Engineer: A serine on a strand of the target, a PEGA domain protein from Candidatus Brocadiales, pairs backbone to backbone with our nanobody's CDR3.

The target is: MGDFGSIIQDSSKIQEETITVEIISNPLGANIEVNNDYIGKTPCTVSLPANYKGEFTRDTIVQALPVIGGQYSQQKSFIGGYDHDYIVNDVIPKRIFFDMNLQPVQPDINVDIDE

The starting nanobody is: QVQLQESGGGLVQAGGSLRLSCAASGSSFSILIMGWYRQAPGKEREFVAGILRSGLAVYADSVKGRFTISRDNAKNTVYLQMNSLKPEDTAVYYCAVKTTPSGGVPLGSPSAYDYWGQGTQVTVSS

Backbone model:
């Protein structure tokens, strides 16, 4: 079996590069959405389109929705799909962790303390 | 370097609506992320909504379904349409922006944003 040659010749869909991302939470069991599409409950994986540098090919929001009362949705955002030299796309991480115990109230109130 | 100016706050009856605006000026970099925070008297500042350059948005659970964030990239302006307002929405509303990428920064973290506005007061009377 010619592994590399066969992959290249195998159908019109061989041009897509993907990176598999592990998604974990504490506690486990959070419902994961990527750009509002349901993926599964943590721990889960998702394969995301990537460019040749391993970067996001479009803006991407990963949300973790709680299943336990008293917890709040968590999210991480990633910049992707820009091809300008002065804009740096985010690299797709191998693993994303959500702490579902974080509160929506943020204790850091001095956002400009040391410019 | 970047300057943010919120507008559109005011006094409104419960059940009413307001539209906030925040214009960003002075940036030589693209504005990648824009968001809104609020701070009620005696409470800590909390995330309301955030929006990416593509228009993808996230909301705090407390406002989902009532508030809509949007942006006009040509004007570097973010908007917050606030419907079905409640007395609990009374707060100073701050806009914030990020001009540099960072891997997976939560939109709800204040440290995610590089620049902050001075705030606009929203008061919802019962």
């Amino acid at each position: 079996m010619g592994d590399f040659g066969s992959i290249i010749q195998d159908s019109s869909k061989i041009q897509e590069e993907t990176i598999t991302v592990e998604i974990i939470s504490n506690p486990l069991g959070a419902n994961i959405e990527v750009n509002n599409d349901y993926i599964g409950k943590t721990p889960c994986t998702v394969s995301l389109p990537a460019n040749y540098k391993g970067e996001f090919t479009r803006d991407t929001i990963v949300q973790a929705l709680p299943v336990i009362g008293g917890q709040y949705s968590q999210q991480k955002s990633f910049i992707g799909g820009y091809d300008h030299d002065y804009i740096v796309n985010d690299v797709i991480p191998k693993r994303i962790f959500f702490d579902m115990n974080l509160q929506p109230v943020q204790p850091d109130i001095n956002v400009d303390i040391d410019e | 370097q970047v300057q943010l100016q919120e507008s559109g706050g005011g006094l409104v009856q419960a059940g009413g609506s307001l539209r906030l605006s925040c214009a960003a000026s002075g940036s030589s970099f693209s504005i990648l992320i824009m968001g809104w925070y609020r701070q009620a008297p005696g409470k800590e500042r909390e995330f309301v909504a955030g929006i990416l350059r593509s228009g993808l948005a996230v909301y705090a659970d407390s406002v989902k379904g009532r508030f809509t964030i949007s942006r006009d990239n040509a004007k570097n302006t973010v908007y917050l349409q606030m419907n079905s307002l409640k007395p609990e929405d009374t707060a100073v509303y701050y806009c914030a922006v990020k001009t540099t990428p960072s891997g997976g920064v939560p939109l709800g973290s204040p440290s995610a944003y590089d620049y902050w506005g001075q705030g606009t007061q929203v008061t919802v009377s019962s």

Analyst: That is target S77, numbering each chain sequentially. Nearby, the binder's CDR2 covers target D59 and I61. All structures and binding effects here come from computation, not measurement.

Engineer: Explain what G103→R with G104→L, in CDR3, does to binding.

Analyst: It is predicted to impair binding. R103 finds no steady partner. L104 rests against target F78 and D90, but the glycine's backbone hydrogen bond to S77 is gone, perhaps a poor trade. The starting design remains our reference.

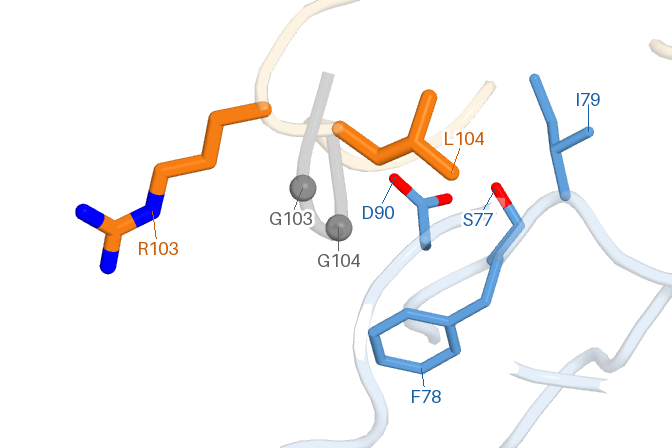
G104→L and G103→R near target S77, F78 and D90, with the old binder laid onto the new pose, old side chains gray, new ones orange and target residues blue. In every panel, a dashed line is a polar contact in that particular model; a bond that most other predictions lack is treated as absent in the text.

Engineer: Can you tell me whether A57→I, G103→H and L107→T damage the interface?

Analyst: Yes, binding likely suffers badly. Binder A57 and G103 only graze the target, while L107 lies against its Q75 and S77. The mutant has no reliable placement, so the cause is unclear.

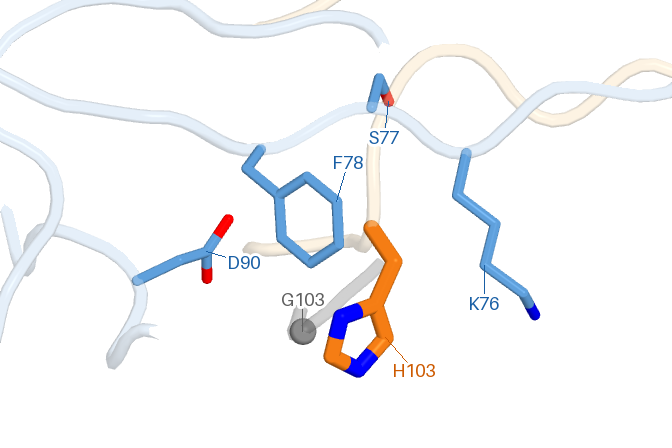
G103→H near target S77, F78 and D90, with the mutant laid onto the reference pose.

Engineer: Would the L52→A, L56→V mutant bind less well than the reference?

Analyst: Yes, far less well, by prediction, with no convincing bound arrangement. Both CDR2 leucines cover target D59 and I61, so shortening them together may strip away too much nonpolar contact.

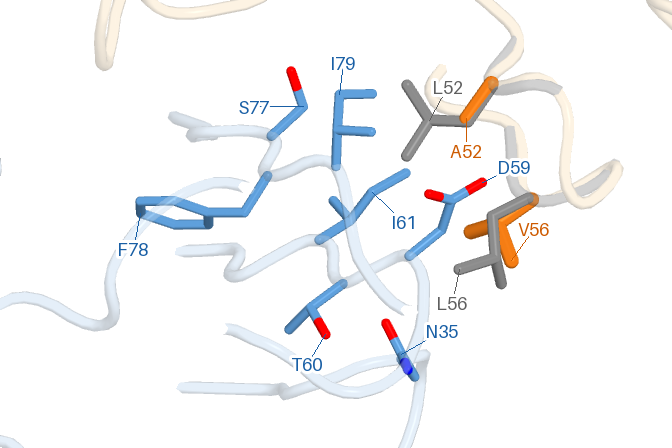
L56→V and L52→A near target D59 and I61, with the mutant laid onto the reference pose.

Engineer: How would binding shift with S30→K, L52→M and V105→G?

Analyst: It would probably strengthen, making this the new reference. In CDR1, K30 forms a salt bridge with target D85. The flexible M52 keeps leucine's partners and also reaches I79. G105 preserves the backbone bonds to S77, though binder G104 loses its own. No substitution can take sole credit.

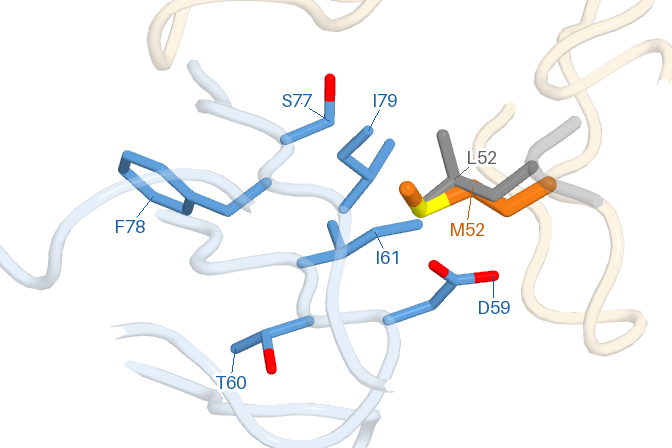
L52→M beside target D59, I61, S77 and I79.

Engineer: Explain the effect of I33→R in CDR1 with P106→I in CDR3.

Analyst: Predicted binding weakens. R33 hydrogen-bonds to target S77, which isoleucine only brushes, but the binder shifts. I106 lacks proline's contact with Q75, and binder G105 and L107 lose some hold on S77, which may outweigh the gain.

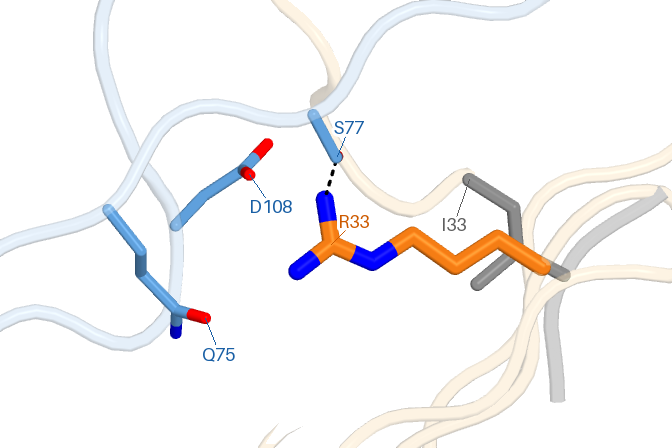
I33→R near target Q75 and S77.

Engineer: Do I33→T, L56→R and S102→R harm the interface?

Analyst: No, binding likely holds, though in a different pose. R56 leaves leucine's site at target N35, T60 and I61 for S77, I79 and a salt bridge with D90. T33 hydrogen-bonds to D59, and R102 has no lasting partner. The reference stays.

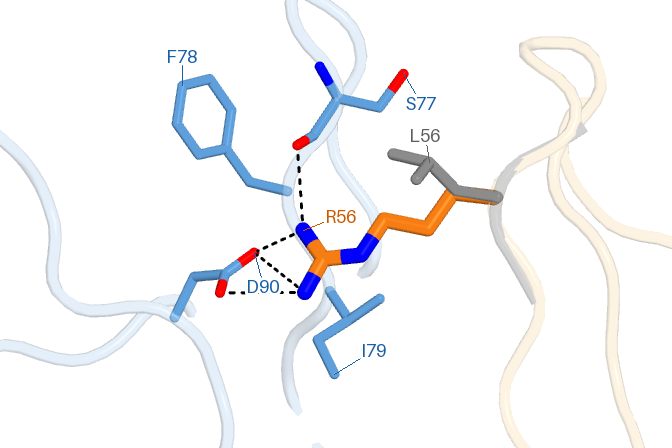
L56→R near target S77, I79 and D90, with the old binder laid onto the new pose.

Engineer: Would the L56→I, L107→M mutant bind less well?

Analyst: No, it is expected to bind about as well. I56 still meets target N35 and I61. M107 keeps I61, loses S77 and makes a backbone bond to Q75. These similarly sized nonpolar residues seem an even exchange, so the reference stands.

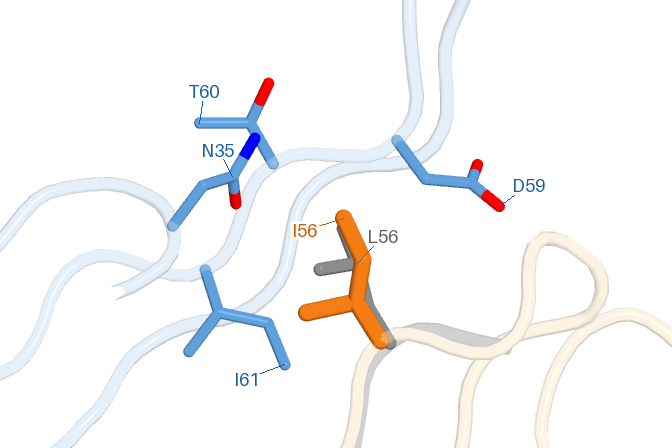
L56→I beside target N35, D59 and I61.

Engineer: What happens to binding with L56→Y and G103→Y?

Analyst: It would likely weaken sharply. Y56 sits against target N35, D59 and I61, and Y103 makes a backbone bond to D90, while binder K30 loses its salt bridge. The rings may be awkwardly bulky, but these contacts hardly explain so large a drop.

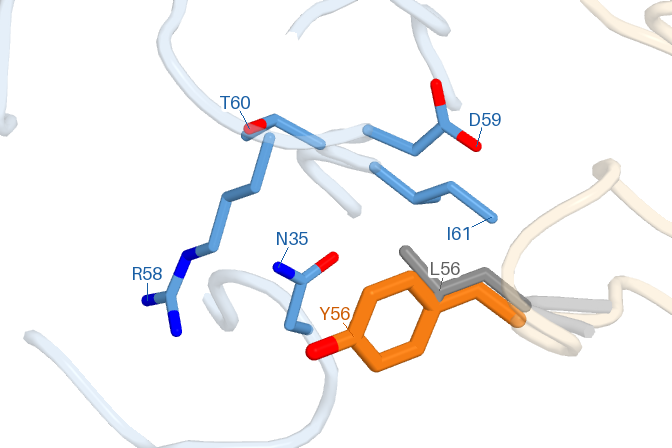
L56→Y beside target N35, D59 and I61.

Engineer: Explain what K30→N with R53→N does.

Analyst: It impairs predicted binding. N30 cannot form lysine's salt bridge with target D85 and only skims I87. In CDR2, N53 nearly loses Y82, against which arginine lies. Shorter, neutral side chains seem unable to reach this loop well.

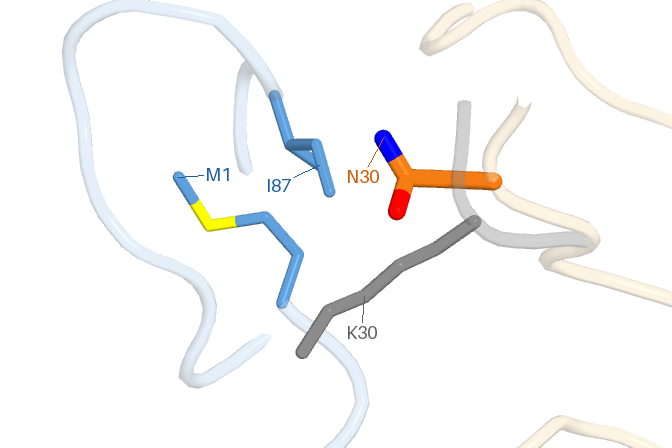
K30→N near target I87, with the old binder laid onto the new pose.

Engineer: Could you tell me whether L32→Y, R53→K and A57→L hurt the interface?

Analyst: Yes, binding likely suffers. In CDR1, Y32 adds target I79 and Y82 to leucine's contact with I87. K53 keeps Y82, and L57 stays at the fringe of I61. The contacts don't account for the loss.

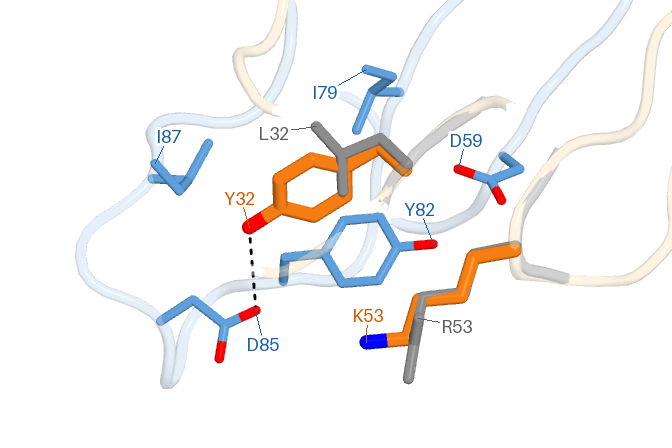
L32→Y and R53→K near target I79, Y82 and I87.

Engineer: Would the K30→E, M52→F, G105→Y mutant fall below the reference?

Analyst: Yes, it is predicted to bind less well. E30 replaces the salt bridge with a charge that may repel target D85. F52 adds contact with F78, but Y105 retains only part of the bonding to S77, and binder S54 loses its backbone bond to D59.

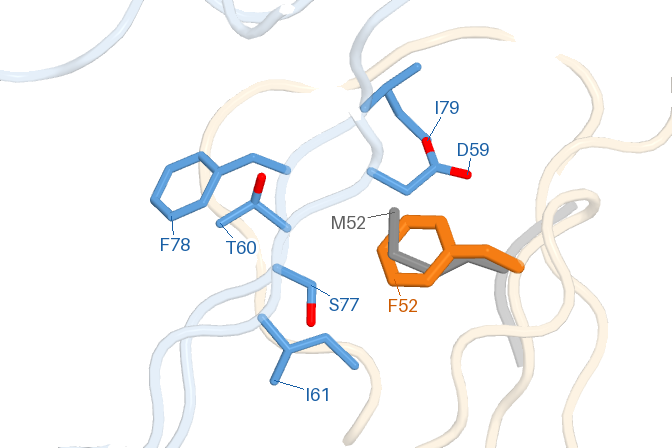
M52→F beside target D59, I61, F78 and I79.

Engineer: How would binding respond to R53→L, S54→Y and L56→V, all in CDR2?

Analyst: It would likely weaken greatly. L53 leaves target Y82 for I87, while V56 stays by I61. Y54 hydrogen-bonds to D85 and keeps the backbone bond to D59, but loses serine's side-chain bond there, a plausible cost. Binder D61 also releases the backbone of target S73.

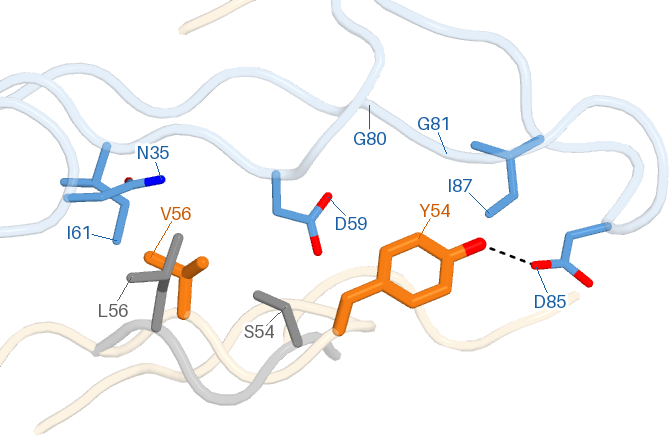
S54→Y and L56→V near target D59, I61 and D85.

Engineer: Explain how V58→A, K98→R and P106→I affect binding.

Analyst: They are predicted to enhance it, and this mutant becomes the reference. In CDR2, A58 touches target I61 instead of Q63 and Q75. In CDR3, R98, like lysine, has no steady partner, and I106 keeps Q75. Binder F29 and P101 gain target Y86, while K30 trades its salt bridge for contact with H84. Closer seating against that loop may explain the gain.

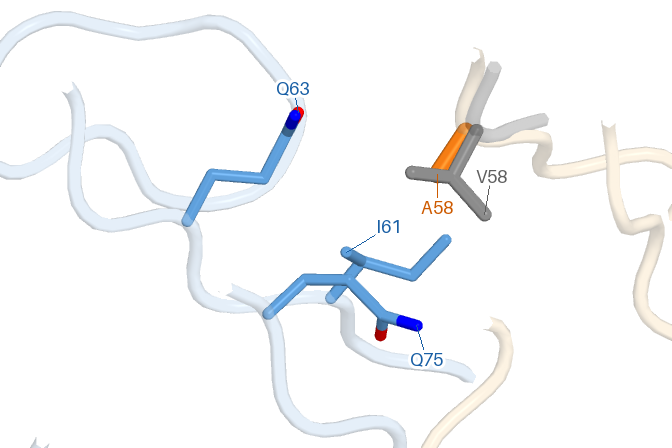
V58→A near target I61, Q63 and Q75.

Engineer: Do L107→S and G108→K, in CDR3, damage the interface?

Analyst: No, they likely benefit binding, and both are kept. S107 gives up leucine's contacts with target I61, Q75 and S77, and K108 merely grazes S73. However, binder I106 gains backbone bonds to Q75 and S77, and L32 regains I87. The benefit appears indirect, perhaps from CDR3 settling along the strand.

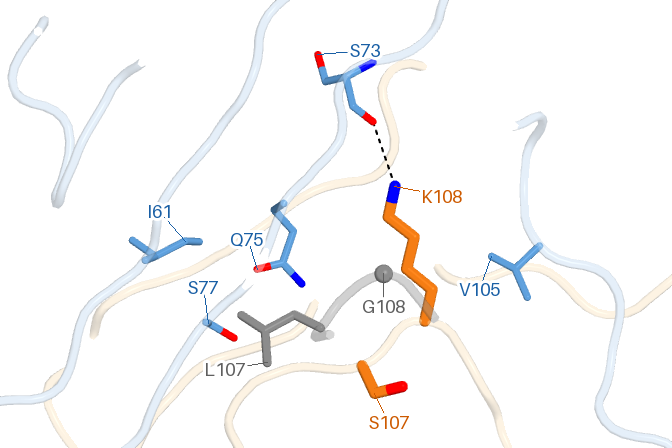
L107→S and G108→K near target S73, Q75 and S77.

Engineer: Would the S54→N, S109→R mutant bind less well?

Analyst: Yes, much less well in the prediction, with no trustworthy pose. Binder S109 has no steady target contact, whereas S54 holds target D59 through both backbone and hydroxyl. Disturbing that fit is a plausible cause, though the arginine could contribute.

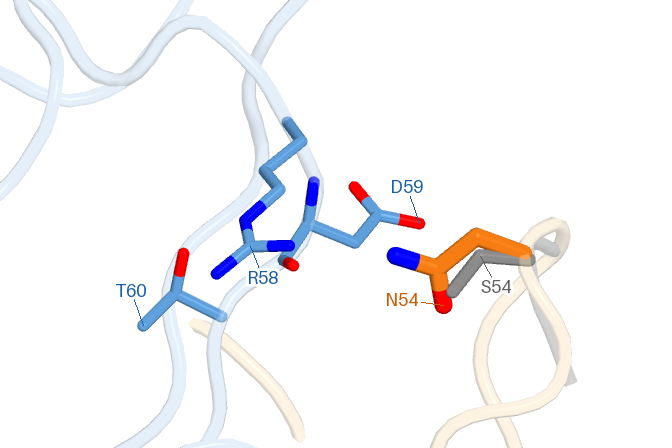
S54→N near target D59, with the mutant laid onto the reference pose.

Engineer: Which design comes out best, and what does this target want?

Analyst: The best carries S30→K, L52→M, V58→A, K98→R, V105→G, P106→I, L107→S and G108→K. It is predicted to bind far better than the start, with a confidently modelled interface.

Its sequence is: QVQLQESGGGLVQAGGSLRLSCAASGSSFKILIMGWYRQAPGKEREFVAGIMRSGLAAYADSVKGRFTISRDNAKNTVYLQMNSLKPEDTAVYYCAVRTTPSGGGISKSPSAYDYWGQGTQVTVSS

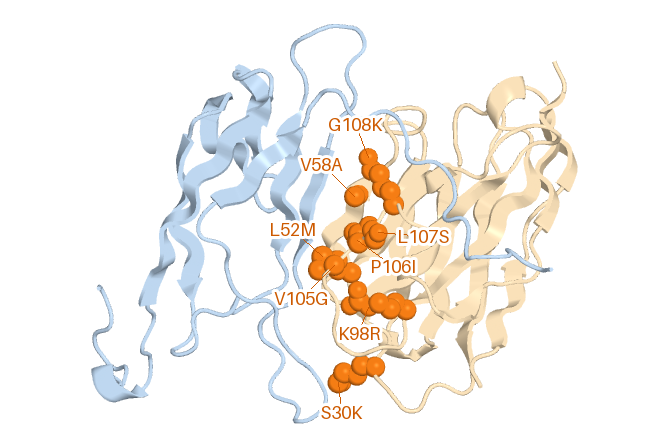
The final complex, with the target pale blue, the binder pale orange and side chains that differ from the start as orange spheres.

Analyst: The predictions favor a CDR3 whose backbone bonds to target Q75 and S77, here through binder G105 and I106, and to V88 through P101. In CDR2 they favor S54's small hydroxyl at target D59, methionine at 52 reaching I79, leucine or isoleucine at 56 against I61, and R53 against Y82. In CDR1, nonpolar F29 and L32 meet target Y86 and I87, and lysine suits position 30, even without a lasting salt bridge. Framework D61 hydrogen-bonds to target S73.

They discourage replacing binder S54 or R53, enlarging G103 or G104, shortening 52 and 56 together, and putting an acid at 30. Every mutant combines substitutions, so these single-position preferences remain inferences.